Side-chain changes in a minibinder for a Chloroflexota protein

The starting design was a 69-residue minibinder that laid two helices and their connecting loop against a largely helical surface. Its target was a mycothiol-dependent maleylpyruvate isomerase metal-binding domain-containing protein from Chloroflexota, possibly just one domain of it. All structures and binding effects here were computed, and confirming them would take experiments.

Target sequence: MNMETVVEMIRMDRVEWDLLTGILDDHPHHNLHGSGSPWTSRDVYAHLARWISYSNNDMEACCAGREISPPIENIEEMNSGWHQEDSRMTLAEARQKAHDAFNRRILIIQSIRPDRWNKDLEKIARYDGVGHLSAHRSYINI

Starting binder sequence: MLTLAELRRLADEVARDELSEEPDASRSVFAAFFDFIEELEDRIEAGEDVDEDDVEEVADEFLEWLEER

Modelled complex:
Amino acid sequence: MNMETVVEMIRMDRVEWDLLTGILDDHPHHNLHGSGSPWTSRDVYAHLARWISYSNNDMEACCAGREISPPIENIEEMNSGWHQEDSRMTLAEARQKAHDAFNRRILIIQSIRPDRWNKDLEKIARYDGVGHLSAHRSYINI
Amino acid sequence: MLTLAELRRLADEVARDELSEEPDASRSVFAAFFDFIEELEDRIEAGEDVDEDDVEEVADEFLEWLEER
Repeated sequence: MNMETVVEMIRMDRVEWDLLTGILDDHPHHNLHGSGSPWTSRDVYAHLARWISYSNNDMEACCAGREISPPIENIEEMNSGWHQEDSRMTLAEARQKAHDAFNRRILIIQSIRPDRWNKDLEKIARYDGVGHLSAHRSYINI
Repeated sequence: MLTLAELRRLADEVARDELSEEPDASRSVFAAFFDFIEELEDRIEAGEDVDEDDVEEVADEFLEWLEER
């Protein structure tokens, strides 16, 4: 990926992150998903912290020539497992972990030299990028 | 004709603006979408002409696949 493409991807990510986290912080205790399986801002932050960290670890492994994570057989099962593991996490803790994961994502992406990008690394970087962030914003009915 | 950089930017815009509004939009949906986009990347690298209509067609094929899974 050339430098202009990296800068644009980061710009789109930052804009979407600011929009999403602004809404989450303005409505810290609301049910964001409606009546079915209600998520609060805490739940969204914890979920994003997990997935962004997962992608970050795979980007770092790919850059180091190490084995990346195997294909995920059941994402819903991973989401449920993490939701249960994270059940005692406070909003403040989840928020901090999510921001730390996002900031680390940006640092990793910025550290990759343009000539070291490959197709696998580009897909991993986009798994938890602007589309995933925008989807969580789209689900918020305020 | 699209370059790889233009294709990638357009794919991000589609993910942000179109796929994110689907009822089942999730990380797995975006991962699968970029697998569909990889086929267009392969065509560009092979020297084939790829344009915005091809991206729209792939996005439509992906949405149809998503509804049928």

On the binder's first helix, Arg8 and Asp12 formed salt bridges with target Glu122 and Arg126, respectively, while binder Arg16 lay against target Met12 and Val130. On the second helix, Arg27 rested against target Trp51 and paired with target Asp128, and binder Phe30 covered target Gly131, His132 and Ala135. Further along, a row of acidic binder side chains met target Lys123 and Lys119. Every replacement below was made in the binder, and each mutant was built from and compared with the best design so far.

1. Arg8Tyr/Ala25Phe was predicted to impair binding severely. Binder Arg8 had paired with target Glu122, and binder Ala25 had made a backbone hydrogen bond with target Tyr139. Tyrosine cannot supply that salt bridge, and phenylalanine needs much more room than alanine. Either could have mattered, but the mutant could not be placed reliably on the target, and it was dropped.

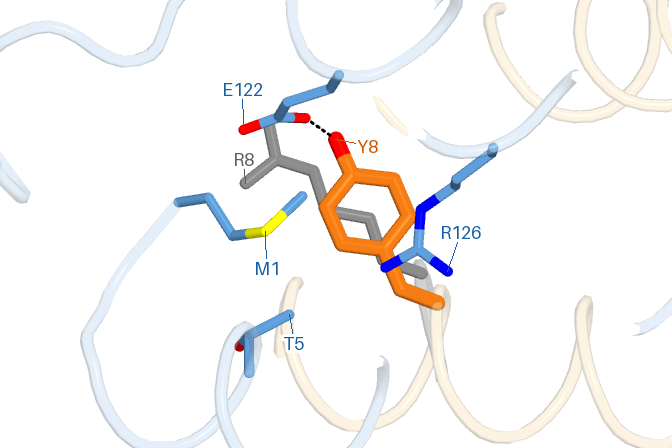
Arg8Tyr beside target Met1, Thr5, Glu122 and Arg126, with the old side chain in gray, the new one in orange and target residues in blue. In every panel, a dashed line is a polar contact in that particular model; some don't hold up in repeat predictions, and the text doesn't count them.

2. With Arg16Lys/Ser20Met, computed binding went down sharply. Binder Ser20 had hydrogen-bonded to target Ser134, close to where binder Arg16 met the target. Lysine kept the positive charge, while methionine exchanged a small hydroxyl for a long nonpolar chain. No dependable binding arrangement emerged, so the new contacts and each replacement's share of the damage were unknown.

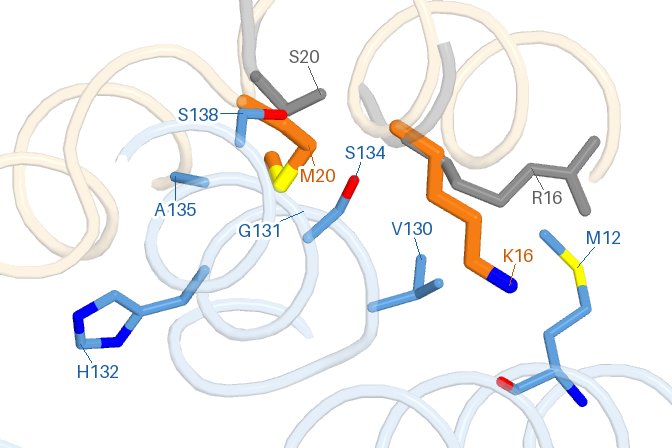
Arg16Lys/Ser20Met, laid onto the earlier design's pose, near target Met12, Val130, Ser134 and Ala135.

3. The predicted effect of Arg16Glu/Ala31Val was strongly negative. One replacement reversed a charge beside target Met12 and Val130. The other put a branched side chain, less suited to a helix than alanine, at a position facing target Tyr127. Both were plausible liabilities, although the modelled complex was too uncertain to explain the loss.

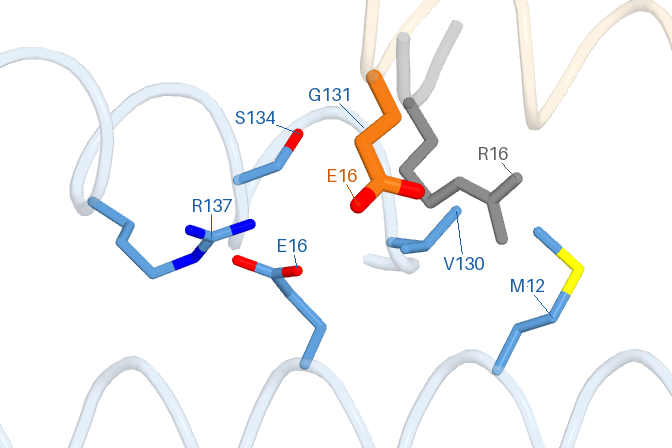
Arg16Glu with target Met12, Glu16, Val130, Ser134 and Arg137.

4. Arg16Ile alone was predicted to impair binding. Isoleucine might seem a natural partner for the nonpolar target residues Met12 and Val130, yet the mutant found no convincing position on the target. Its stiff, branched shape may have fitted less well than arginine's flexible chain. The starting design remained the best design so far.

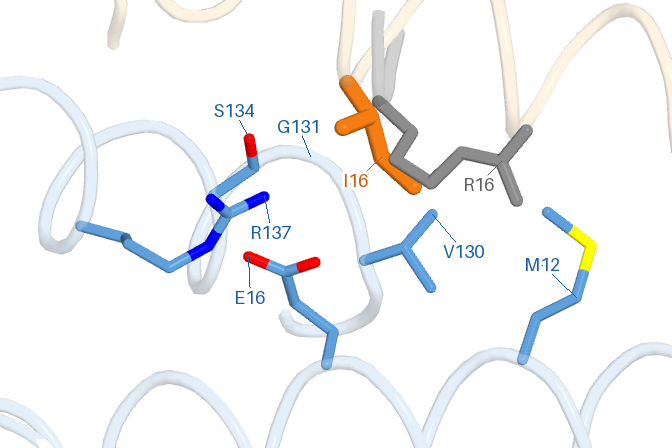
Arg16Ile with target Met12, Glu16, Val130 and Ser134.

5. Ala5Asp/Phe34Tyr/Glu41Leu was predicted to improve binding and became the best design so far. Binder Ala5 had only grazed target Asn2 and Thr5, whereas aspartate hydrogen-bonded to both. Binder Tyr34 kept the contact with target Arg126. Binder Leu41 made no lasting contact, but removed a negative charge near target Glu122. The new bonds and reduced repulsion could both have helped, though this mutant did not separate them.

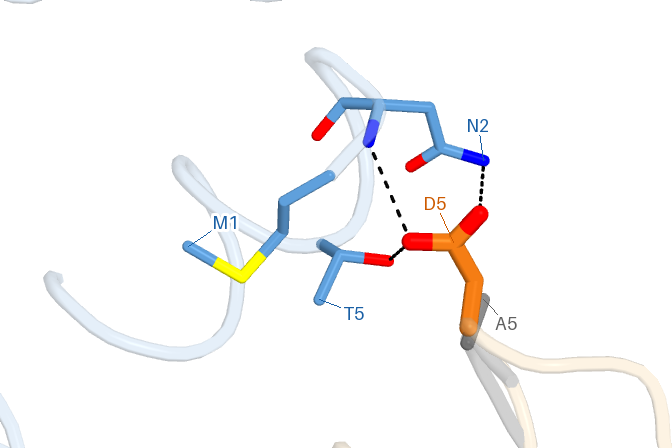
Ala5Asp beside target Met1, Asn2 and Thr5.

6. Phe30Asn sent computed binding up and was carried forward. The phenyl ring had covered target Gly131, His132 and Ala135. Asparagine still touched the glycine and histidine, and added hydrogen bonds to the backbone of target Arg126 and Tyr127. Giving those backbone groups a polar partner apparently outweighed losing both the ring and the hydrogen bond from binder Ser20 to target Ser134.

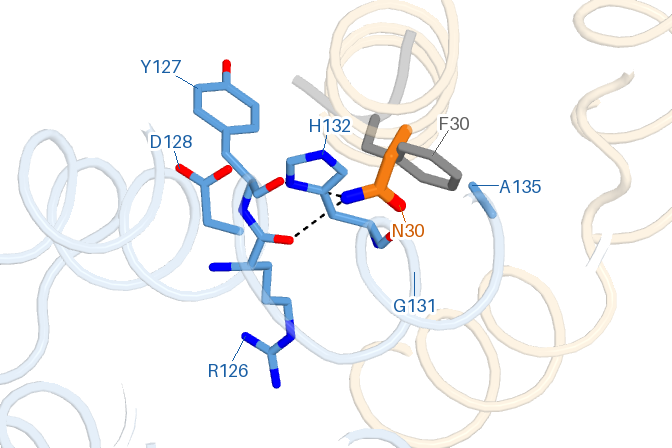
Phe30Asn among target Arg126, Tyr127, Gly131, His132 and Ala135.

7. For Ala25Ser/Ala31Gln, the predicted effect was positive, and both replacements joined the best design so far. Binder position 25 only brushed target Glu76 before and after, while binder position 31 stayed against target Tyr127. Glutamine can offer an aromatic ring more surface than alanine can, but the unchanged partners gave no clear explanation for the gain.

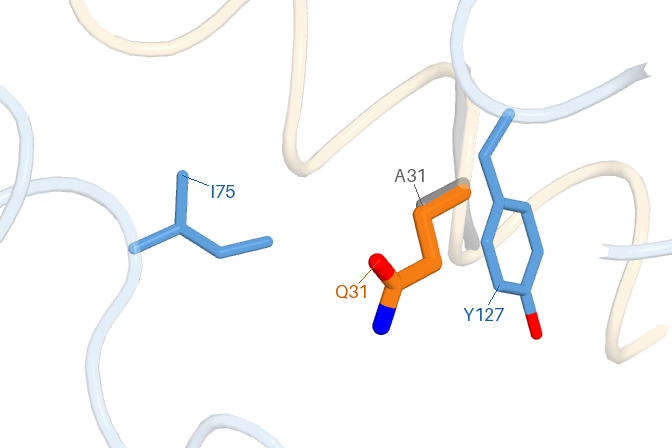
Ala31Gln with target Ile75 and Tyr127.

8. Glu13Arg/Arg16Ala left computed binding about level and was not kept. Binder position 13 hardly reached target Met12 with either charge. Binder Ala16 retained the backbone hydrogen bond with target Ser134 and lost the packing against target Met12 and Val130, but also removed a positive charge near target Arg11. That relief, together with new contacts from binder Arg9 and Ser20, may have balanced the loss.

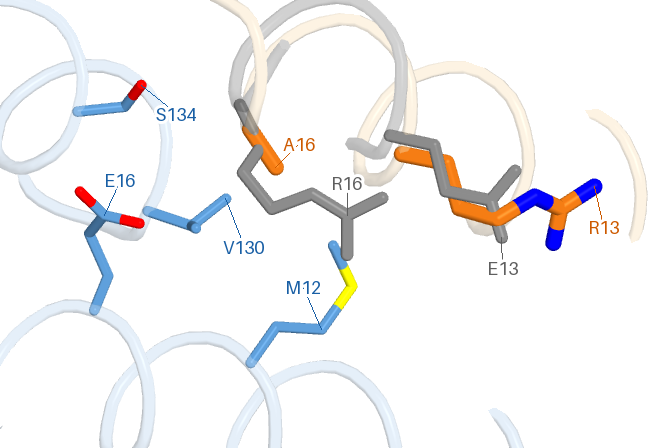
Glu13Arg/Arg16Ala near target Met12, Glu16, Val130 and Ser134.

9. Computed binding went down with Glu21Pro/Glu22Gly/Pro23Gly. Binder Pro21 gained a contact with target Ala135, and binder position 22 remained peripheral. Binder Pro23, however, had nestled against target Ser37, Trp39 and Tyr139, and glycine made only glancing contacts. Lost packing and a more flexible backbone were both possible causes.

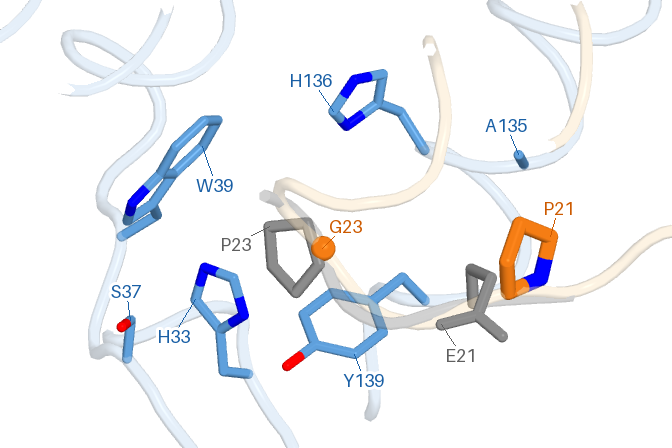
Glu21Pro/Pro23Gly with target Ser37, Trp39, Ala135 and Tyr139.

10. The predicted effect of Leu4Lys/Ser28Ala was neutral, so the best design so far stood. Binder position 4 had no stable contact in either form. Binder Ala28 still touched target Ile75 but lacked serine's hydrogen bond to target Glu76. That bond was perhaps dispensable, or was offset by a salt bridge gained between binder Asp35 and target Lys123.

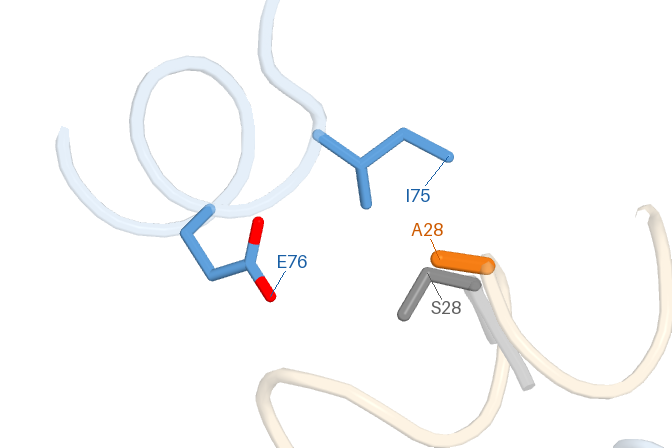
Ser28Ala beside target Ile75 and Glu76.

11. Arg8Asp was predicted to impair binding. Binder Arg8 had sat near the like-charged target Arg126, and aspartate turned that repulsion into a salt bridge. In exchange, it gave up the bridge to target Glu122 and the packing against target Met1 and Thr5. Arginine's reach across several partners seemed to be worth more than fixing a single charge mismatch.

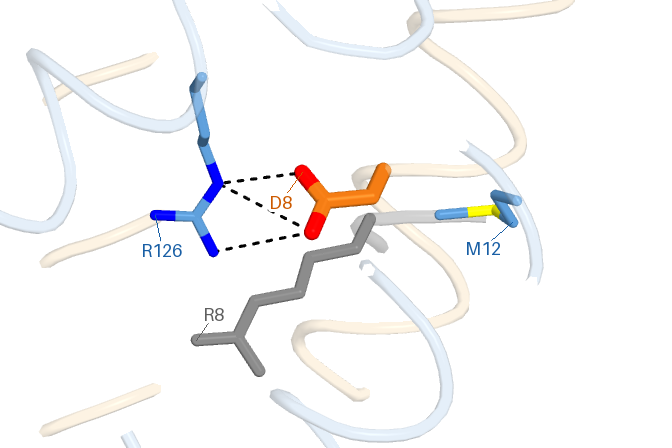
Arg8Asp near target Met12 and Arg126, with the old binder laid onto the new pose.

12. Pro23Gly on its own had a negative predicted effect. The packing against target Ser37, Trp39 and Tyr139 gave way to faint contact with target His33 and Tyr139. New backbone hydrogen bonds from binder Glu21 and Glu22 to target Tyr139 did not make up for it. Proline probably contributed a ring that suited the aromatic neighbours, a rigid start to the second helix, or both.

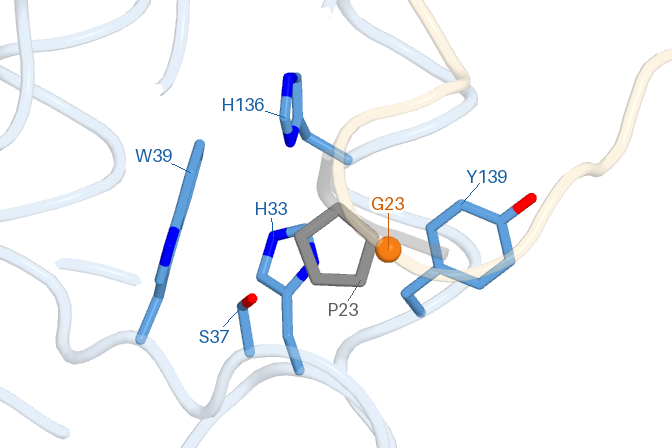
Pro23Gly with target His33, Ser37, Trp39 and Tyr139.

13. With Asp12Gln/Arg16Tyr/Leu19Trp, computed binding fell steeply. Binder Gln12 lost the salt bridge to target Arg126, and binder Tyr16 held no consistent contact. Binder Trp19, like the leucine before it, only skimmed target Ala135 and Ser138. The larger rings thus added no firm packing, and the first helix appeared to have loosened its hold.

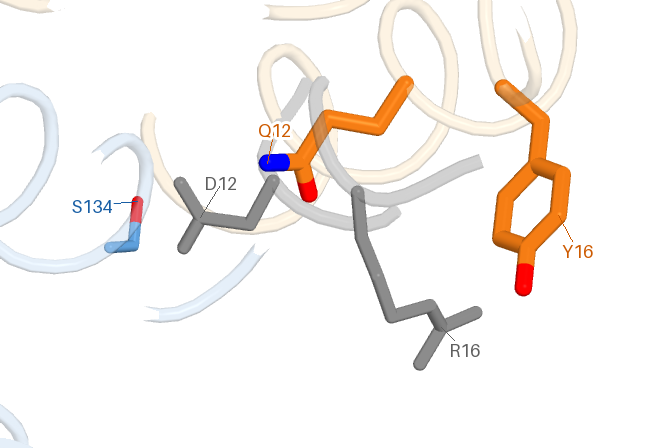
Asp12Gln/Arg16Tyr and target Ser134, with the old binder laid onto the new pose.

14. Arg8Ala/Ser26Arg/Arg27Ala was predicted to impair binding greatly. It removed the binder arginines that paired with target Glu122 and Asp128, the latter also lying against target Trp51, Ile75, Tyr127 and His132. It added bulk where binder Ser26 had met target His136. Any of these changes could have hurt, and the mutant's placement was too doubtful to say more.

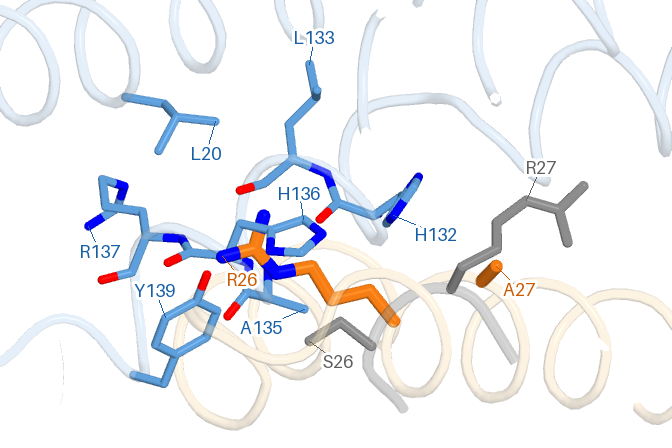
Ser26Arg/Arg27Ala, laid onto the earlier design's pose, with target His132, Ala135, His136 and Tyr139.

15. Asp12His/Gln31Lys had a large negative predicted effect. Binder His12 touched target Met9, Met12 and Val130, but made a hydrogen bond to target Arg126 in place of the salt bridge. Binder Lys31 stayed against target Tyr127, while binder Arg27 lost its packing with target Tyr127 and Asp128. Removing an acid and adding a base may have suited this positively charged stretch of the target poorly.

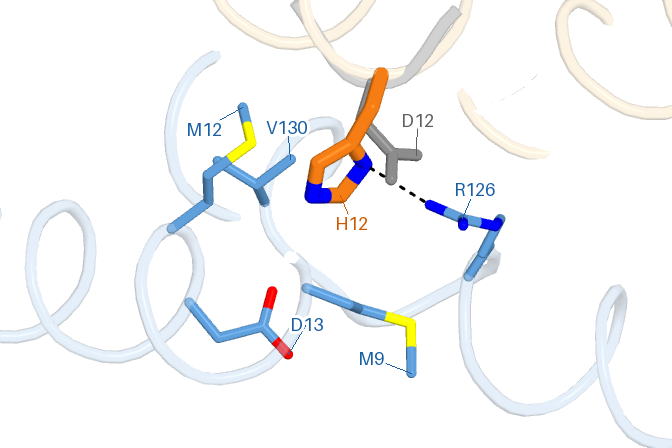
Asp12His among target Met9, Met12, Arg126 and Val130.

16. Glu21Pro/Pro23Gly lowered computed binding. Binder Pro21 again met target Ala135, while binder Gly23 lost the close fit against target Ser37, Trp39 and Tyr139. The result resembled that of Pro23Gly alone, suggesting that a proline earlier in the chain could not substitute for one at this aromatic patch.

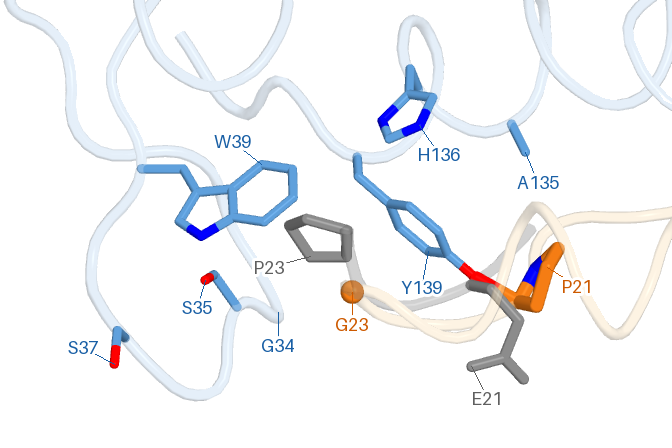
Glu21Pro/Pro23Gly near target Ser37, Trp39, Ala135, His136 and Tyr139.

17. Glu13Arg/Glu22Gly was predicted to leave binding essentially unchanged and was set aside. Before and after, binder positions 13 and 22 made only marginal contact with target Met12 and Tyr139, respectively. Their place at the rim probably explained why a charge reversal and a lost side chain were tolerated.

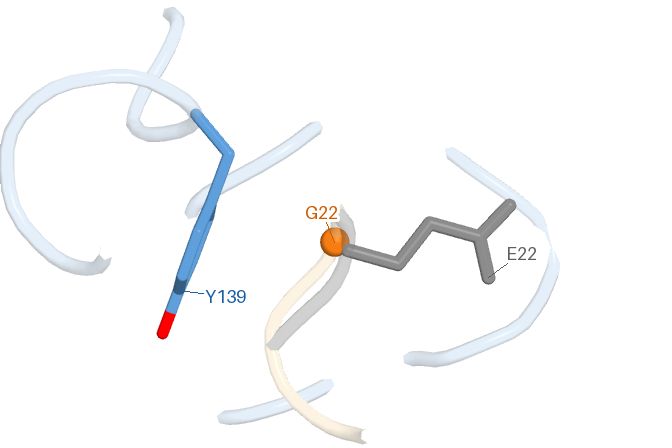
Glu22Gly beside target Tyr139.

18. For Asp5Ala/Ser25Ala/Tyr34Phe, computed binding went far down. Binder Ala5 lost the hydrogen bonds to target Asn2 and Thr5. Binder Ala25 still brushed target Glu76, and binder Phe34 still lay against target Arg126 and Tyr127. The contacts made the missing aspartate the likeliest cause, although none of these reversions was tested alone.

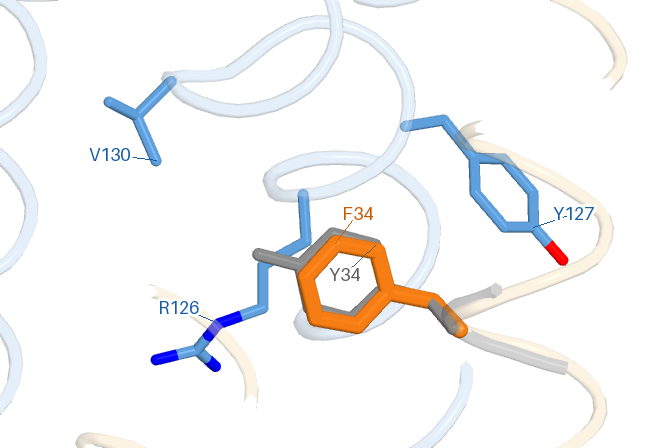
Tyr34Phe with target Arg126, Tyr127 and Val130.

The best design overall was mutant 7, which carried Ala5Asp/Ala25Ser/Phe30Asn/Ala31Gln/Phe34Tyr/Glu41Leu. It was predicted to bind far better than the starting design, and its interface was modelled with confidence.

Final binder sequence: MLTLDELRRLADEVARDELSEEPDSSRSVNQAFYDFIEELLDRIEAGEDVDEDDVEEVADEFLEWLEER

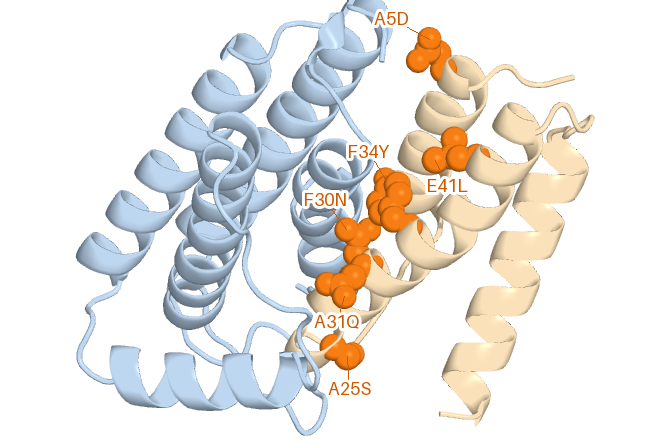
The whole final complex, with the target in pale blue, the binder in pale orange and side chains that differ from the start as orange spheres.

Against this target, the predictions favored a first helix with well-placed charges: binder Asp5 for hydrogen bonds to target Asn2 and Thr5, a long, basic binder Arg8 for target Glu122, and an acidic binder Asp12 for target Arg126. On the second helix, they favored binder Pro23 against target Trp39 and Tyr139, and a small amide, binder Asn30, within reach of the target backbone. Single replacements supported the choices at binder positions 8, 23 and 30, while the others rested on combined changes and contacts.

The favored interface also placed binder Arg27 against target Trp51 and Asp128, binder Gln31 and aromatic Tyr34 against target Tyr127, and acidic binder residues 38, 42 and 45 opposite target Lys123 and Lys119. Binder position 41 was uncharged, and peripheral binder positions 4, 13 and 22 tolerated the changes tried. The predictions argued against glycine at binder position 23, aspartate at 8, isoleucine at 16 in the starting design, and combinations that removed the charged side chains at binder positions 5, 8, 12 or 27.